Antibody variants against a Streptomyces DUF5133 domain-containing protein

How can an antibody grip a helical surface where long, charged arginines stand beside small alanines, serines and threonines? Burying a charge is costly without a partner for it, and small side chains offer little to hold. This site on a DUF5133 domain-containing protein from Streptomyces poses both problems.

The target sequence: MLMPDTSVITRLIARYRAQEHYVLAAPHDDSARRRFEDTAYTLCVLMCERTARDALLAAETYVGRRIRSAAPAVGEGAASGGR

The starting antibody Fv: VH: EVQLVESGGGLVQPGGSLRLSCAASGFTFSDNFMNWVRQAPGKGLEWVGEIFNKDFGYTTHYAESVKGRFTISRDDSKNSLYLQMNSLKTEDTAVYYCAREGPEFDDDGFDYDPLGPWGQGTTVTVSS VL: DIVMTQTPLSLSVTPGQPASISCKSSQSLLLSDGNTYLNWVLQKPGQSPQRLIPEASNRASGVPDRFSGSGSGTDFTLKISRVEAEDVGVYYCMQSLPGFTFGQGTKLEIK

Residues are numbered sequentially along each chain, not by an antibody convention. All structures and outcomes here are computed predictions, and none has been measured in a laboratory. Each mutant is built on the best design so far and compared with it, and only improvements are carried forward.

1. Heavy-chain Gly109Gln, in CDR-H3, leaves predicted binding about the same. The glycine only grazes target Tyr22, Asp29, Ala32 and Arg35, whereas glutamine hydrogen-bonds to Arg35. The antibody also shifts on the target, so the new bond may be offset by adjustments elsewhere.

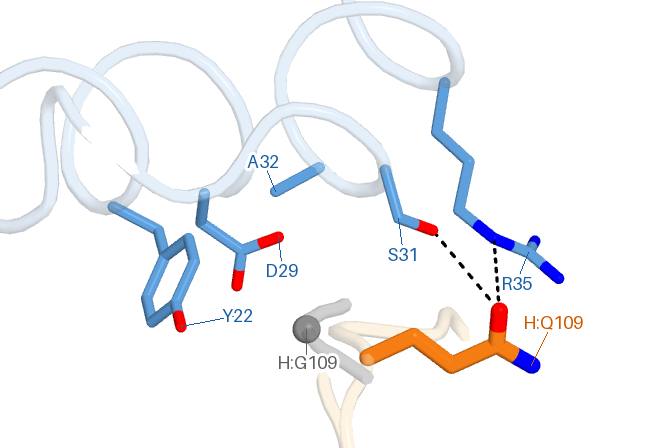
Heavy-chain Gly109Gln near target Tyr22, Asp29 and Arg35, with the old side chain gray, the new one orange and target residues blue. In every panel, a dashed line is a polar contact in that particular model; the text goes by what most predictions agree on, which may be fewer bonds.

2. Heavy-chain Phe33Gln, in CDR-H1, is a poorer predicted binder. The phenylalanine ring lies against target Thr10, Arg11 and Ala14, and a flexible, polar glutamine probably cannot replace that broad nonpolar face. The mutant cannot be placed reliably on the target, so its own contacts are unknown.

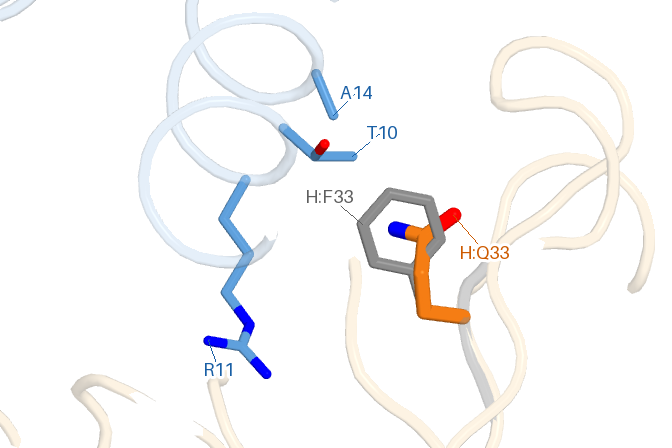
Heavy-chain Phe33Gln laid onto the earlier design's pose, with target Thr10, Arg11 and Ala14.

3. Heavy-chain Phe52Arg, in CDR-H2, is predicted to impair binding severely. Phenylalanine covers target Ser7 and Thr10, while the arginine mutant has no trustworthy bound arrangement. Losing the ring is a likely cost, and a positive charge near target Arg11 may add to it.

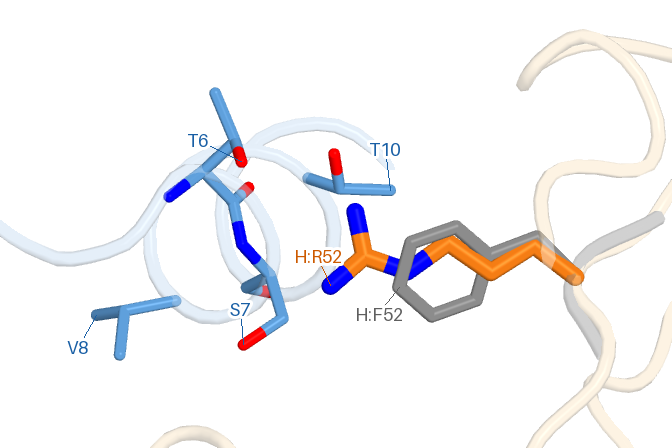
Heavy-chain Phe52Arg laid onto the earlier design's pose, with target Thr6, Ser7, Val8 and Thr10.

4. Heavy-chain Asp108Tyr, in CDR-H3, makes little difference to predicted binding. A backbone hydrogen bond with target Arg35 gives way to a glancing contact with target Ser31, and light-chain Asp33 gains packing against target Leu46. The lost bond seems either dispensable or compensated.

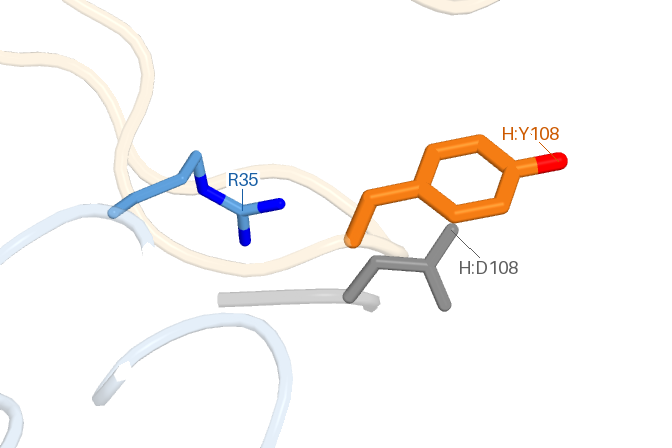
Heavy-chain Asp108Tyr with target Arg35.

5. With heavy-chain Asp55Glu, in CDR-H2, expected binding holds steady. Both acids form a salt bridge with target Arg17. The longer glutamate also comes near the like charge of target Glu60, apparently at no net cost.

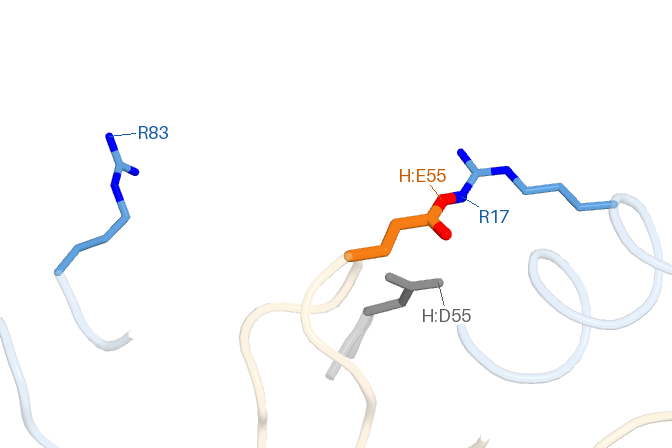
Heavy-chain Asp55Glu with target Arg17 and Arg83.

6. Heavy-chain Phe52Asn is expected to be a weaker binder. The ring over target Ser7 and Thr10 is again removed, and the mutant's placement is uncertain. Since a neutral replacement also suffers, charge alone is unlikely to explain the arginine result, and the ring's packing appears to matter.

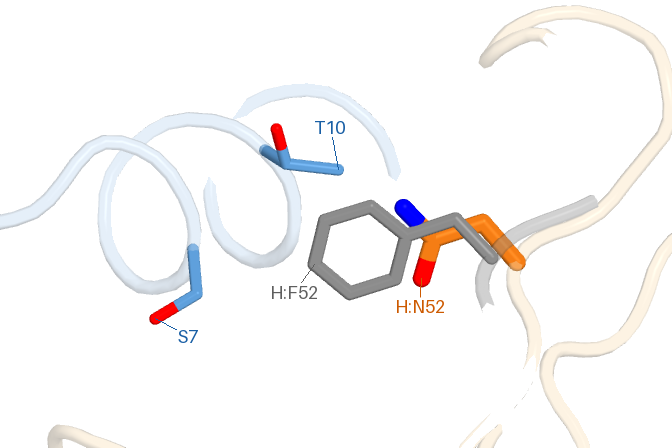
Heavy-chain Phe52Asn with target Ser7 and Thr10.

7. Heavy-chain Phe33Ser is a far poorer predicted binder. No dependable pose emerges, but serine is presumably too small to span target Thr10, Arg11 and Ala14 as phenylalanine does. The larger drop than with glutamine suggests that bulk counts here along with nonpolar character.

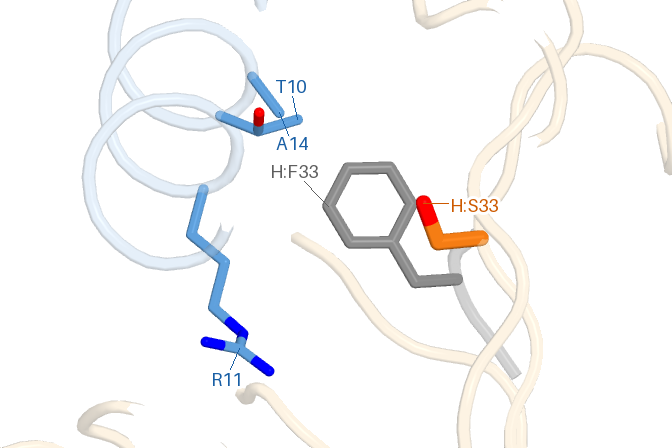
Heavy-chain Phe33Ser with target Thr10, Arg11 and Ala14.

8. Heavy-chain Asp108Glu has no appreciable effect on predicted binding. Glutamate keeps the charge but loses the backbone hydrogen bond with target Arg35 and merely brushes target Asp29. Together with the tyrosine mutant, this suggests that the position contributes little.

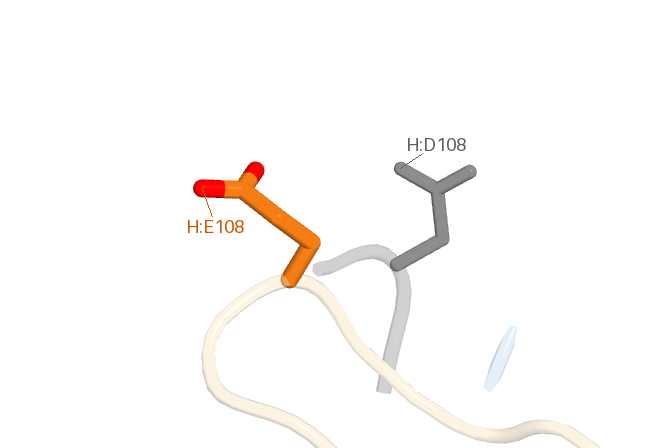
Heavy-chain Asp108Glu, with the old binder laid onto the new pose.

9. Heavy-chain Tyr112Trp, in CDR-H3, is predicted to improve binding and becomes the best design so far. Tyrosine rests against target Arg15, and tryptophan keeps that contact while reaching target Ala14. Its larger ring system probably covers the helix more fully, using the room left by alanine's short side chain.

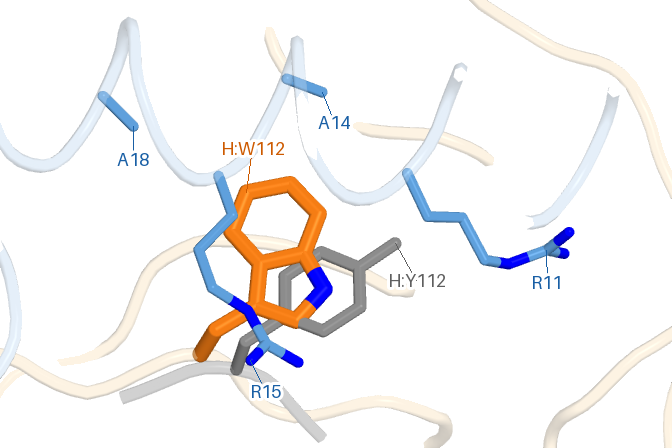
Heavy-chain Tyr112Trp with target Arg11, Ala14, Arg15 and Ala18.

10. Heavy-chain Gly109Tyr is predicted to bind about as well as the best design so far. Where glycine skims target Asp29 and Arg35, tyrosine packs against Arg35. As with glutamine here, an added contact brings no evident benefit.

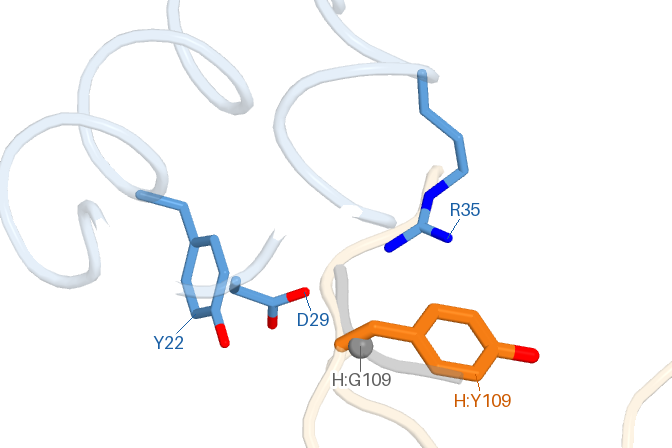
Heavy-chain Gly109Tyr with target Tyr22, Asp29 and Arg35.

11. Light-chain Tyr37Ser, in CDR-L1, is expected to be a weaker binder. Tyrosine makes only marginal contact with target Leu12, and serine has no consistent partner, yet the antibody repositions. Heavy-chain Phe52 leaves target Ser7, heavy-chain Phe110 loses its backbone hydrogen bond with target Arg35, and light-chain Pro98 stops packing against target Asp5, although light-chain Leu31 gains target Val8. The tyrosine may therefore support the loops that do the binding.

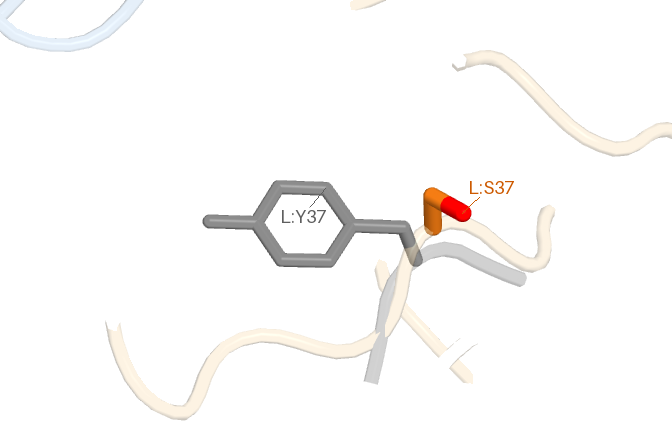
Light-chain Tyr37Ser, with the old binder laid onto the new pose.

12. Light-chain Gly99His, in CDR-L3, is a better predicted binder and is carried forward with heavy-chain Trp112. Glycine grazes target Ser7, and histidine only lightly contacts target Asp5, Ser7 and Arg11, which explains little. Elsewhere, light-chain Pro98 gains a backbone hydrogen bond with target Arg11, light-chain Asp33 hydrogen-bonds to target Thr42, and heavy-chain Trp112 reaches target Ala18. Replacing a flexible glycine may help indirectly by settling the loop.

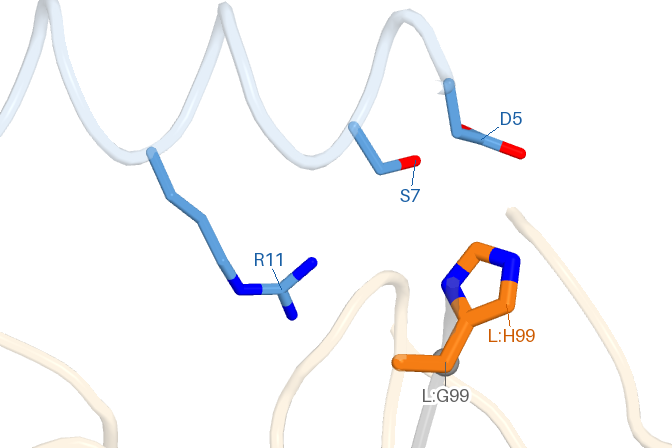
Light-chain Gly99His with target Asp5, Ser7 and Arg11.

13. Light-chain Ser32Gly, in CDR-L1, leaves modelled binding essentially unchanged. Serine brushes target Val45 and Leu46, and glycine brushes only Val45, so there seems to be little to lose.

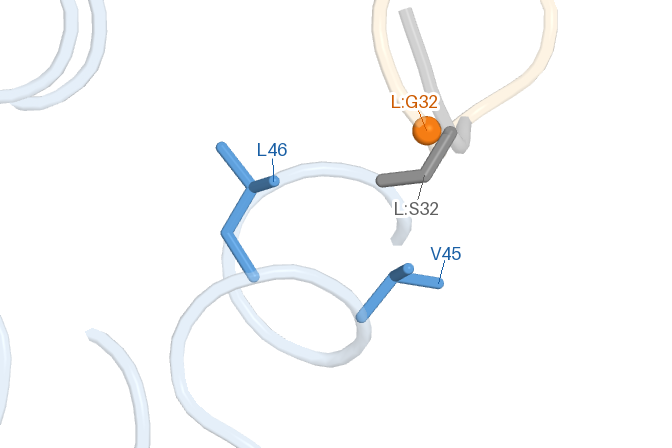
Light-chain Ser32Gly with target Val45 and Leu46.

14. Heavy-chain Phe105Lys, in CDR-H3, is a comparable predicted binder. Lysine preserves the packing against target Tyr22 and adds a salt bridge to target Asp29, while heavy-chain Asp111 pairs with target Arg15. However, heavy-chain Phe52 and Trp112 lose packing against target Arg11 and Ala18, respectively. The gains and losses plausibly cancel.

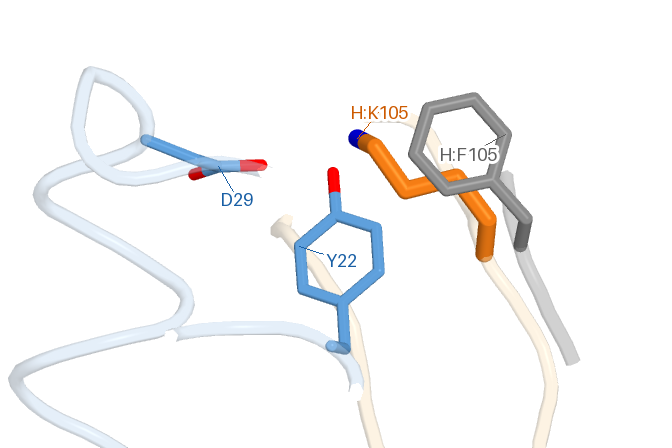
Heavy-chain Phe105Lys with target Tyr22 and Asp29.

15. Light-chain Asp33His, in CDR-L1, is expected to be a stronger binder, and the change is kept. Aspartate packs against and hydrogen-bonds to target Thr42. Histidine instead hydrogen-bonds to target Asp38 and leans on target Tyr41, an acidic and aromatic pair that probably suits its ring better than a carboxylate. Light-chain Leu31 and Ser32 take over the packing against target Thr42, and heavy-chain Asp111 gains a salt bridge with target Arg15. These gains apparently outweigh heavy-chain Pro103 and Trp112 losing their packing against target Ala18.

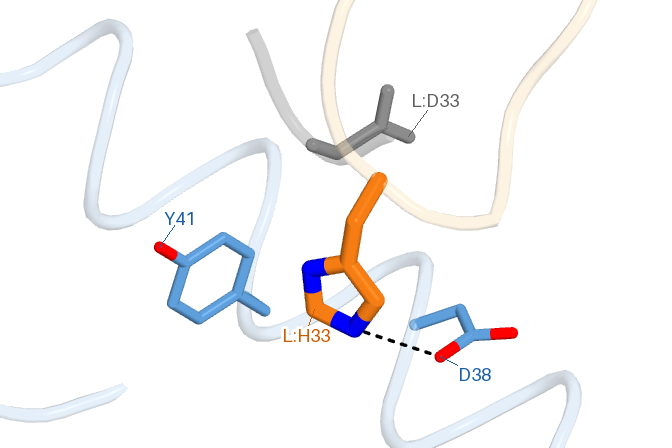
Light-chain Asp33His with target Asp38 and Tyr41, the old binder laid onto the new pose.

The best design overall combines heavy-chain Tyr112Trp with light-chain Gly99His and Asp33His. It is a far better predicted binder than the start, and its interface is modelled with confidence.

The final sequence: VH: EVQLVESGGGLVQPGGSLRLSCAASGFTFSDNFMNWVRQAPGKGLEWVGEIFNKDFGYTTHYAESVKGRFTISRDDSKNSLYLQMNSLKTEDTAVYYCAREGPEFDDDGFDWDPLGPWGQGTTVTVSS VL: DIVMTQTPLSLSVTPGQPASISCKSSQSLLLSHGNTYLNWVLQKPGQSPQRLIPEASNRASGVPDRFSGSGSGTDFTLKISRVEAEDVGVYYCMQSLPHFTFGQGTKLEIK

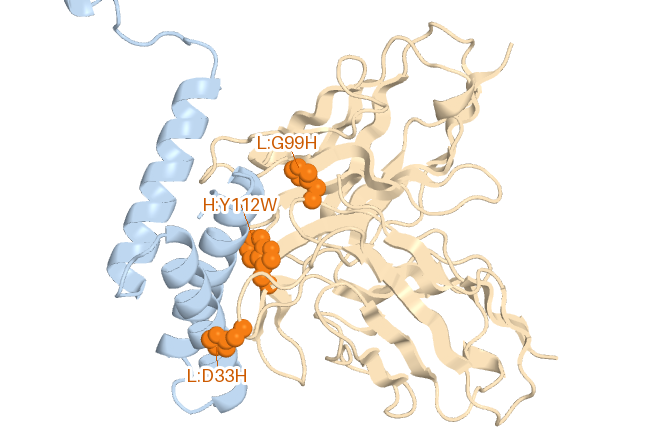
The final complex, with the target pale blue, the binder pale orange and side chains that differ from the start as orange spheres.

For this target, the predictions favor aromatic side chains along the helix running from target Ser7 to Tyr22. Heavy-chain positions 33 and 52 prefer phenylalanine to the polar replacements tried, and heavy-chain position 112 prefers tryptophan to tyrosine. Heavy-chain Phe56 and Phe110 and light-chain Phe100 extend this cover. Acids answer the arginines: heavy-chain Glu50 and Glu101 pair with target Arg11, and heavy-chain Asp111 and light-chain Glu55 with target Arg15. The case for these acids and additional rings rests on modelled contacts alone, since none is varied.

In the light chain, the predictions favor histidine at position 33, facing target Asp38 and Tyr41, along with histidine at 99 and tyrosine at 37, both of which may act through loop shape. Heavy-chain positions 55, 105, 108 and 109 and light-chain position 32 tolerate the changes tried without benefiting. The predictions argue against trading heavy-chain Phe33 or Phe52 for polar side chains, against shrinking light-chain Tyr37 because it looks idle, and against assuming that every added hydrogen bond or salt bridge helps.